# Reshaping an antibody Fv against an SCP2 domain

The target was an SCP2 sterol-binding domain-containing protein from an Acidobacteriota bacterium.

Target sequence: MAEITIEEFTTGFIKSVGENSGLDAIIKFAFDDGGFIWIDGKNVPNSVTNEDKPADVTLKMSLETLNKLHRKELNGMMGVMSGKIKIEGNMMAAMKCNLLISYSARRAIS

Starting Fv, with heavy chain (HC) and light chain (LC) each numbered sequentially: VH: QVQLVQSGPEVKKPGTSMKISCKASGFTFSYYLIQWVRQARGQRLEWIGWIGADDGDTNYAQKFQERVTITRDMSTSTAYMELSSLRSEDTAVYYCAANSLQEEGEEYWGQGTLVTVSS VL: DIQMTQSPSSLSASVGDRVTITCRASQSVGFFLNWYQQKPGRAPKLLIYAANKLQSGVPSRFSGSGSGTDFTLTISSLQPEDFATYYCQQVSGRPWTFGQGTKLEIK

This is the structural model for those sequences.
Amino acid sequence: MAEITIEEFTTGFIKSVGENSGLDAIIKFAFDDGGFIWIDGKNVPNSVTNEDKPADVTLKMSLETLNKLHRKELNGMMGVMSGKIKIEGNMMAAMKCNLLISYSARRAIS
Amino acid sequence: QVQLVQSGPEVKKPGTSMKISCKASGFTFSYYLIQWVRQARGQRLEWIGWIGADDGDTNYAQKFQERVTITRDMSTSTAYMELSSLRSEDTAVYYCAANSLQEEGEEYWGQGTLVTVSS
Amino acid sequence: DIQMTQSPSSLSASVGDRVTITCRASQSVGFFLNWYQQKPGRAPKLLIYAANKLQSGVPSRFSGSGSGTDFTLTISSLQPEDFATYYCQQVSGRPWTFGQGTKLEIK
Repeated sequence: MAEITIEEFTTGFIKSVGENSGLDAIIKFAFDDGGFIWIDGKNVPNSVTNEDKPADVTLKMSLETLNKLHRKELNGMMGVMSGKIKIEGNMMAAMKCNLLISYSARRAIS
Repeated sequence: QVQLVQSGPEVKKPGTSMKISCKASGFTFSYYLIQWVRQARGQRLEWIGWIGADDGDTNYAQKFQERVTITRDMSTSTAYMELSSLRSEDTAVYYCAANSLQEEGEEYWGQGTLVTVSS
Repeated sequence: DIQMTQSPSSLSASVGDRVTITCRASQSVGFFLNWYQQKPGRAPKLLIYAANKLQSGVPSRFSGSGSGTDFTLTISSLQPEDFATYYCQQVSGRPWTFGQGTKLEIK
């Protein structure tokens, strides 16, 4: 199965976040090999970039892990419990990510 | 129908090793994390470590790091836990448990294996 | 290691009573908290996961609440089969750790 790239996930997050997502948090994905997806869900209009900027929460993982989350081969809470996802920062903000991940990846593909 | 079946009780002398098997049936083994937990008589449960059935990735509690090896065999859907340099305080019931990586809350337990370490 | 402290260590109650068991973590574990029931000679049985989510097949008289450091297991109307020891377990940080247990005896 083709791996969804950081660029493709970023495109999906841009679409799903829109102008005002209601997230009320700044969320950053930090990938093992050095890429980032930074989501400003606080300031309107909301924005998504690939820059390494400060965030309320950082989710550290591999790109493979994000792909598994998208494919529902890995549950988000189980990813944290098993150490495949490291959360730094606000845990409540991290919980907002499950729906965002599934929706964004699907839109990137279609 | 879902089962984790563990190997039978063992009596061991101090300084030897033991290896317990945990055979899974009724679910897709590769979707699970297999953990090992022990309980000495009258004591709380103590987590030992786990193995991801698909990738073979292991994590051990620091207390056991030097003495424990957790492995799995995909062809038989079986996990193993080996504990070396046994001491009398390792006398306990040892459990395996399977946690779905895909579905939160899906968890199955083996029946337990009593390991007695005595001179 | 994250230490888990349960209260009380034991209690006696009658059929039909409402029973409350508490669990305190030495640092925040968010919602990464399980409750188990264990009967003598048997493996633990998962009752509650994610602090408040009821495991499939567990009677609705069991419920969980709390987040962070303070958690509660409630049995709304005690039944004879609820005689057991109850453990909380945090799964936020490794090693995963269990509380010391609460032994529930039926009068």

Every structure and binding outcome here was predicted, and none was measured.

## 1. LC F31V

We begin with LC F31V, which was predicted to bind about as readily as the starting design, our baseline. In CDR-L1, Phe31 had rested against the target's Met95, while the smaller valine only grazed Met77. The ring seemed dispensable, and the baseline stood.

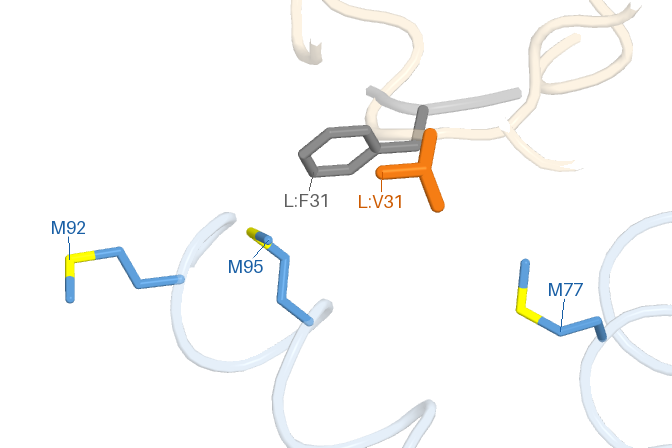
LC F31V near target Met77, Met92 and Met95, with the old side chain gray, the new one orange and target residues blue. Throughout, dashed lines are the polar contacts of just the one model drawn; only those that persist from model to model count as bonds in the text.

## 2. HC L33S + HC S100V + LC F31R

Next came HC L33S + HC S100V + LC F31R, a far looser predicted binder than the baseline. HC Leu33 and Ser100 had lightly touched target Ser82 and Met78, respectively, and LC Phe31 had met Met95. No reliable docking emerged, so we could not blame any one swap. All were dropped.

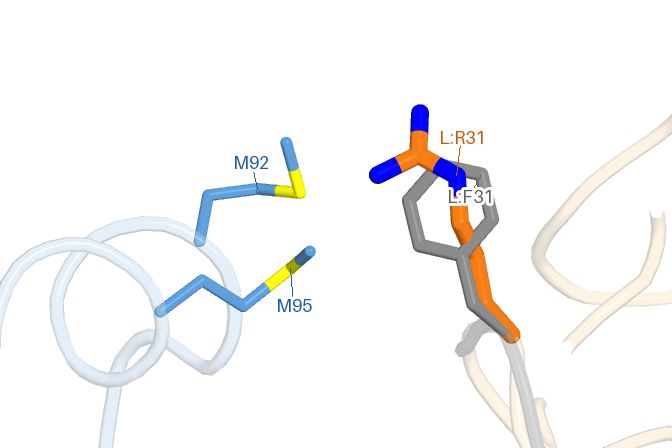
LC F31R near target Met92 and Met95, with the variant laid onto the earlier design's pose.

## 3. HC G52S

The HC G52S variant probably bound about equally well, by the prediction. Gly52 in CDR-H2 had no lasting contact, and serine just brushed target Lys84. There was apparently room for a small side chain but little to gain, so glycine stayed.

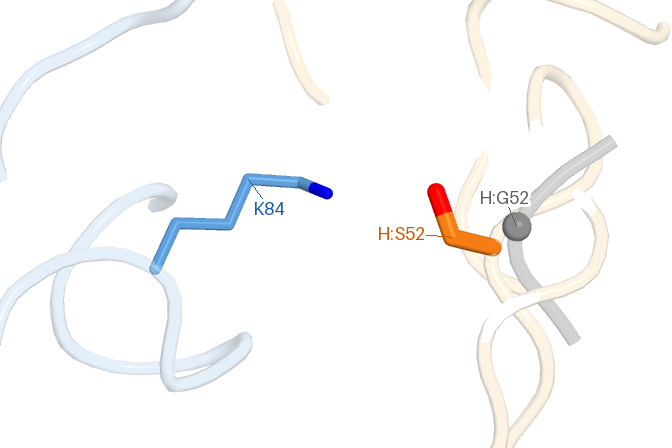
HC G52S beside target Lys84.

## 4. LC F31W

With LC F31W in place, predicted binding matched the baseline. Tryptophan kept phenylalanine's contact with target Met95 and spread onto Met91 and Met92. Yet the broader contact brought no advantage, suggesting, as valine had, that size mattered little here. The swap was not kept.

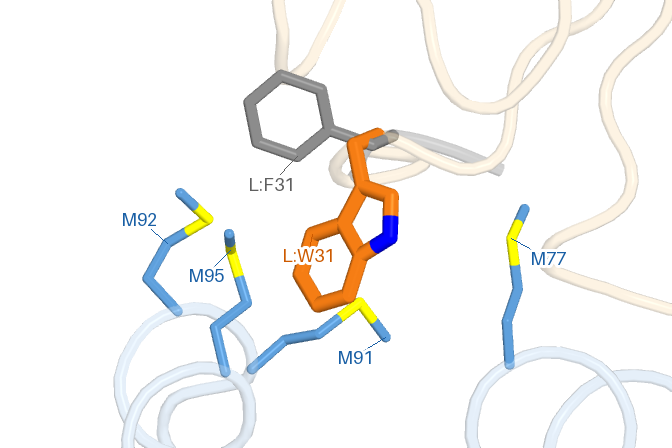
LC F31W among target Met77, Met91, Met92 and Met95.

## 5. HC Q102R

Here the binder carried HC Q102R, which outperformed the baseline in predicted binding. In CDR-H3, both glutamine and arginine lay against target Glu73. A positive charge plausibly suited that acidic neighbor, although no salt bridge appeared.

Elsewhere, HC Leu33 and Asn99 settled against target Met78, and the HC Leu101 backbone gained a further hydrogen bond to Asn75. This candidate became the baseline.

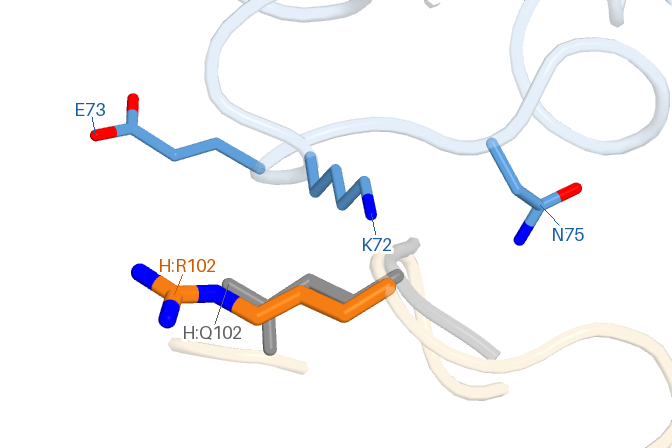
HC Q102R near target Lys72, Glu73 and Asn75.

## 6. LC P95T

Given LC P95T, the binder was predicted to engage the target more readily. Neither proline nor threonine held a contact from this CDR-L3 position, so look at the neighbors. LC Arg94 now leaned on target Gly83, and LC Trp96 hydrogen-bonded to the backbone of Met81. Removing proline's constraint may have let the loop settle. Thr95 joined Arg102 in the baseline.

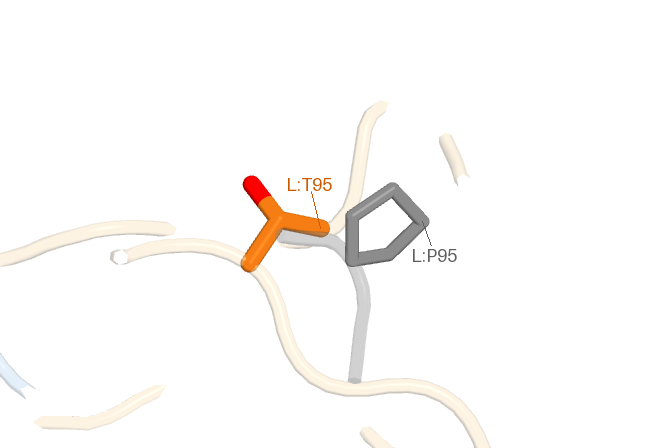
LC P95T, with no target residue close enough to draw.

## 7. LC F32L

We then came to LC F32L, a much looser predicted binder than the baseline. Phe32 in CDR-L1 had spanned target Met77, Val80, Met81 and Met91, whereas leucine reached only Met77 and Val80. HC Leu33 also shifted from target Met78 to Ser82.

Aromatic rings pair well with methionine, and being hydrophobic was apparently not enough on this patch. Phenylalanine stayed.

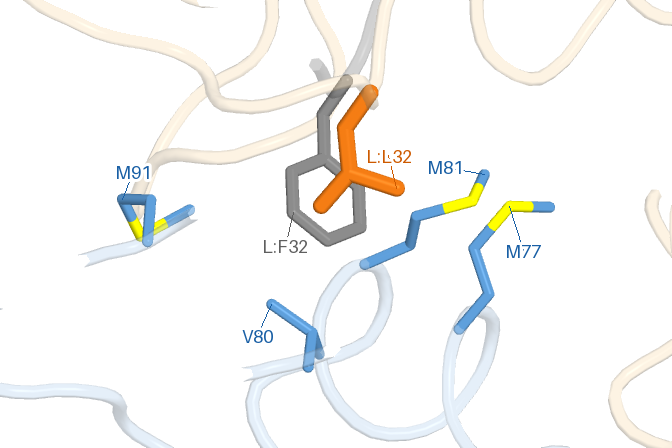
LC F32L against target Met77, Val80, Met81 and Met91.

## 8. HC L33N + HC S100G + LC R94K

The HC L33N + HC S100G + LC R94K candidate bound far worse, according to the prediction. HC Leu33 had sat against target Met78, but asparagine merely skimmed Ser82. Glycine at HC 100 kept serine's faint touch on Met78 and lost the one on Asn75.

LC Arg94 had hydrogen-bonded to the target's Ser82 backbone and pressed on Gly83, while lysine only grazed Gly83 despite its matching charge. Any of these losses could have mattered, and the set was discarded.

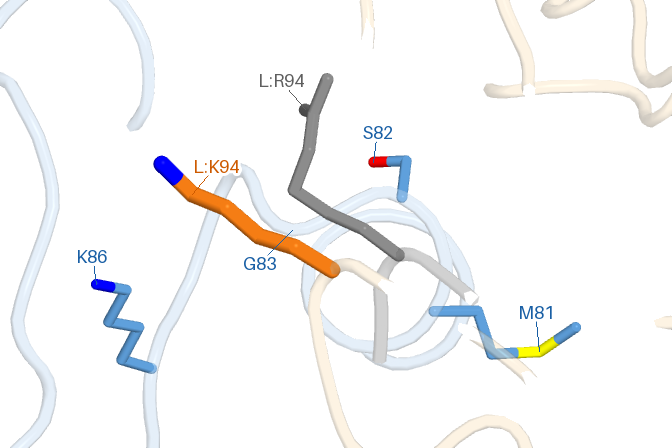
LC R94K near target Met81, Ser82, Gly83 and Lys86.

## 9. HC D55N

With HC D55N, the binder fell short of the baseline's predicted binding. Asp55 in CDR-H2 had formed a salt bridge with target Lys84, which the similarly shaped but neutral asparagine scarcely reached.

HC Asp54 took up that bridge, and HC Leu101 met Lys84 too. However, HC Leu33 moved from target Met78 to Ser82, LC Ala50 left Met77, and LC Arg94 lost its bond to Ser82. The charge may have helped position the whole interface, and Asp55 stayed.

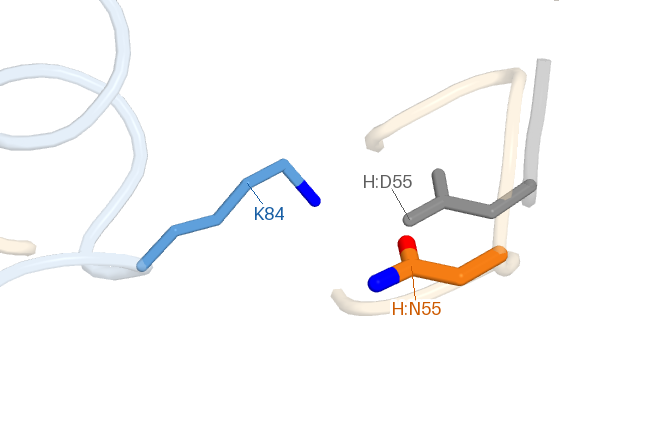
HC D55N beside target Lys84.

## 10. HC D57R

This candidate carried HC D57R and underperformed the baseline in predicted binding. Asp57, also in CDR-H2, had only brushed target Ser82 and Lys84, and arginine held no contact. Reversing the charge near a lysine was plausibly unfavorable.

HC Leu33, HC Asp54 and LC Ala50 rearranged as in the previous candidate. LC Arg94 again lost its hydrogen bond and now sat near the like-charged target Lys86. The swap was dropped.

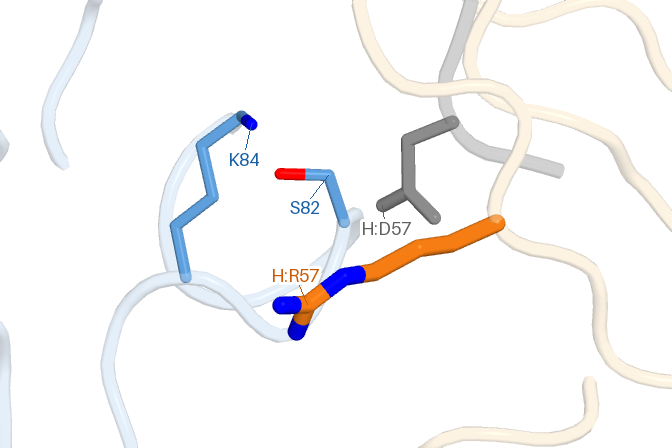
HC D57R near target Ser82 and Lys84.

## 11. HC L33H

Bearing HC L33H alone, the binder was expected to bind far less readily. Leucine in CDR-H1 had lain against target Met78, while histidine turned to Ser82. LC Arg94 lost its hold on Ser82 and Gly83.

New links from HC Asp54 to target Lys84 and from HC Arg102 to the Glu73 backbone did not compensate. A polar ring seemed a poor substitute beside methionine, so leucine remained.

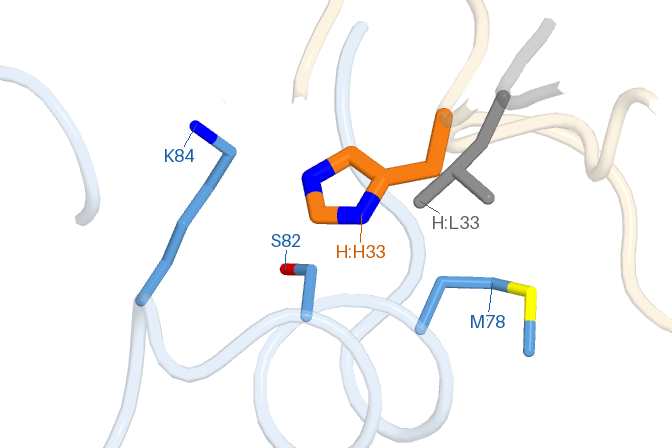
HC L33H near target Met78, Ser82 and Lys84.

## 12. HC E104L

The swap under evaluation was HC E104L, and it gave a looser predicted binder than the baseline. Glu104 in CDR-H3 had contacted target Asn75 and Met77. Leucine exchanged Asn75 for Met78, which might sound like a good match.

But HC Leu33 moved off Met78 onto Ser82, and LC Arg94 left Ser82 and Gly83 and approached Lys86, while HC Asp54 bridged to Lys84. Perhaps the new leucine competed for an occupied surface. Glutamate was retained.

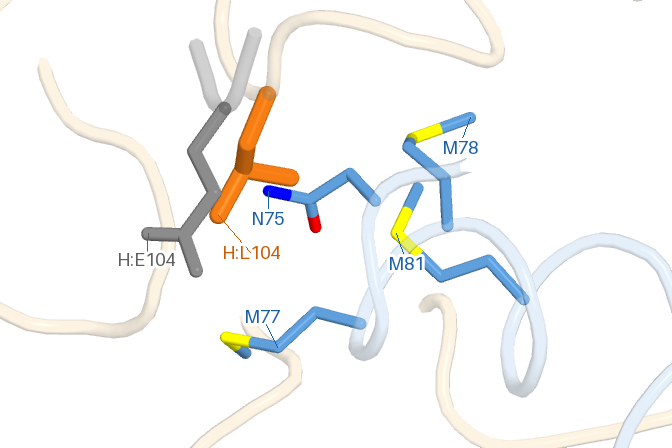
HC E104L near target Asn75, Met77, Met78 and Met81.

## 13. HC L33E

The HC L33E variant probably bound far worse, going by the computation. Where leucine had met target Met78, glutamate yielded no trustworthy complex to inspect. Burying a charge beside methionine would be costly, and a need for a nonpolar residue fitted the serine, asparagine and histidine candidates too. Leu33 stayed.

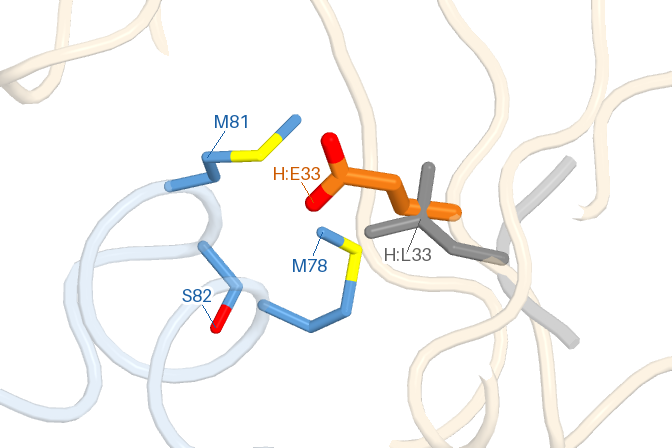
HC L33E near target Met78, Met81 and Ser82.

## 14. LC F31Y + LC F32G + LC S92T

With LC F31Y + LC F32G + LC S92T in place, predicted binding fell far below the baseline. In that baseline, Phe31 touched target Met91, Phe32 covered Met77, Val80, Met81 and Met91, and Ser92 grazed Val80.

The candidate had no dependable pose. Losing the Phe32 ring was a natural suspect after the leucine result, but these swaps could not be separated. None was kept.

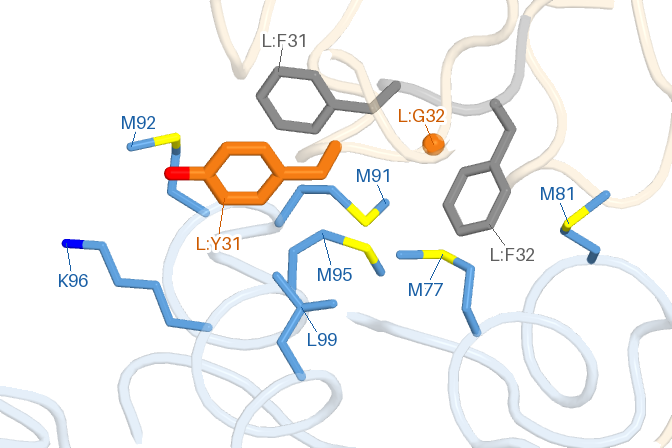
LC F31Y + LC F32G near target Met77, Met81, Met91, Met92 and Met95.

## 15. HC D54F

Now take the binder carrying HC D54F, whose predicted binding trailed the baseline by a wide margin. Asp54 in CDR-H2 had made a salt bridge with target Lys68, and phenylalanine hardly touched that lysine. Trading a charge pair for a bulky, largely unpartnered ring likely explained the loss. Aspartate stayed.

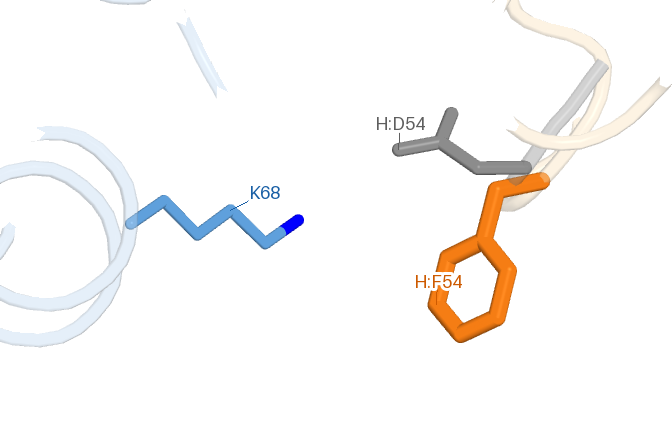
HC D54F beside target Lys68.

## 16. HC G52A + HC L101V + LC G30L

Given HC G52A + HC L101V + LC G30L, the binder was predicted to bind more readily than the baseline. HC Ala52, like glycine, made no lasting contact. HC Val101 preserved leucine's backbone hydrogen bonds to target Asn75 while moving its side-chain contact from Leu74 to Met78.

In CDR-L1, Gly30 had only skimmed target Met91, whereas leucine nestled against Ile87 and Met91. Better hydrophobic coverage was a plausible reason for the gain, though no swap was tested alone. All were carried forward.

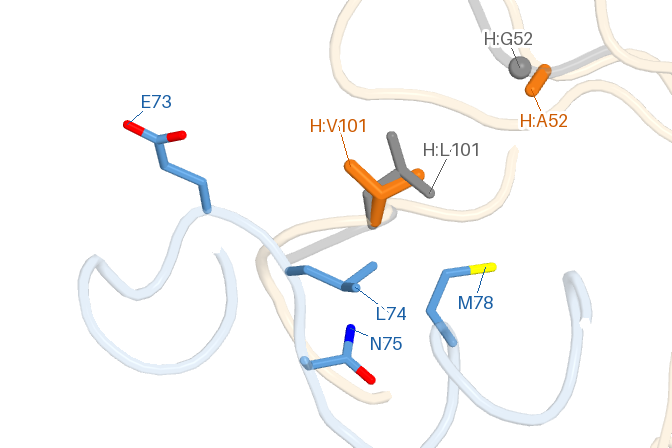
HC G52A + HC L101V near target Glu73, Leu74, Asn75 and Met78.

## What the predictions favored

That last candidate was the best overall, with a confidently modelled interface and far better predicted binding than the start. It carried HC G52A + HC L101V + HC Q102R + LC G30L + LC P95T.

Final sequence: VH: QVQLVQSGPEVKKPGTSMKISCKASGFTFSYYLIQWVRQARGQRLEWIGWIAADDGDTNYAQKFQERVTITRDMSTSTAYMELSSLRSEDTAVYYCAANSVREEGEEYWGQGTLVTVSS VL: DIQMTQSPSSLSASVGDRVTITCRASQSVLFFLNWYQQKPGRAPKLLIYAANKLQSGVPSRFSGSGSGTDFTLTISSLQPEDFATYYCQQVSGRTWTFGQGTKLEIK

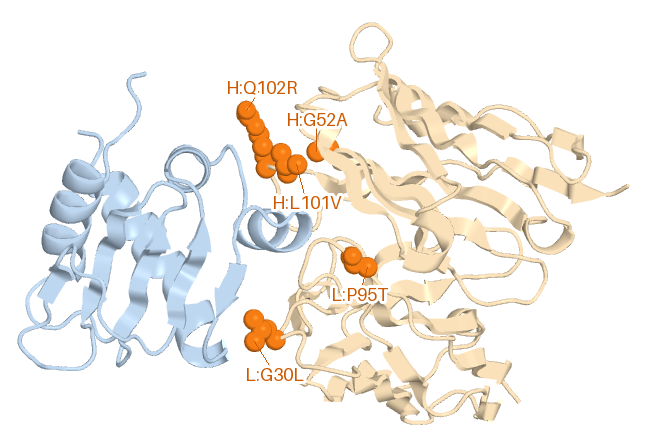
The final complex, with the target pale blue, the binder pale orange and side chains differing from the start as orange spheres.

So what did this target want? The predictions favored nonpolar cover for its methionine-rich helical surface, especially an aromatic ring at LC 32 over Met77 and Val80, and leucine at HC 33 against Met78. In the final model, HC Val101 shared Met78, while LC Leu30 reached Ile87 and Met91. LC Tyr49 and Ala50 on Met77, LC Val91 and Trp96 on Met81, and HC Trp50 on Ser82 were never varied. LC 31 tolerated both smaller and larger hydrophobic residues.

Around that patch, the predictions favored polar partners: HC Arg102 by target Glu73, HC Glu104 by Asn75, and the HC 101 backbone bonded to Asn75. Threonine at LC 95 was preferred to proline, with its neighbors Arg94 and Trp96 bonding to the target's backbone. Aspartates at HC 54, 55 and 57, near the target's lysines, fared better than their replacements, although none was among the final model's main contacts.

The predictions argued against shrinking LC 32, making HC 33 polar, removing the CDR-H2 acids, or putting leucine at HC 104. A new contact was little help when established ones were lost along the way.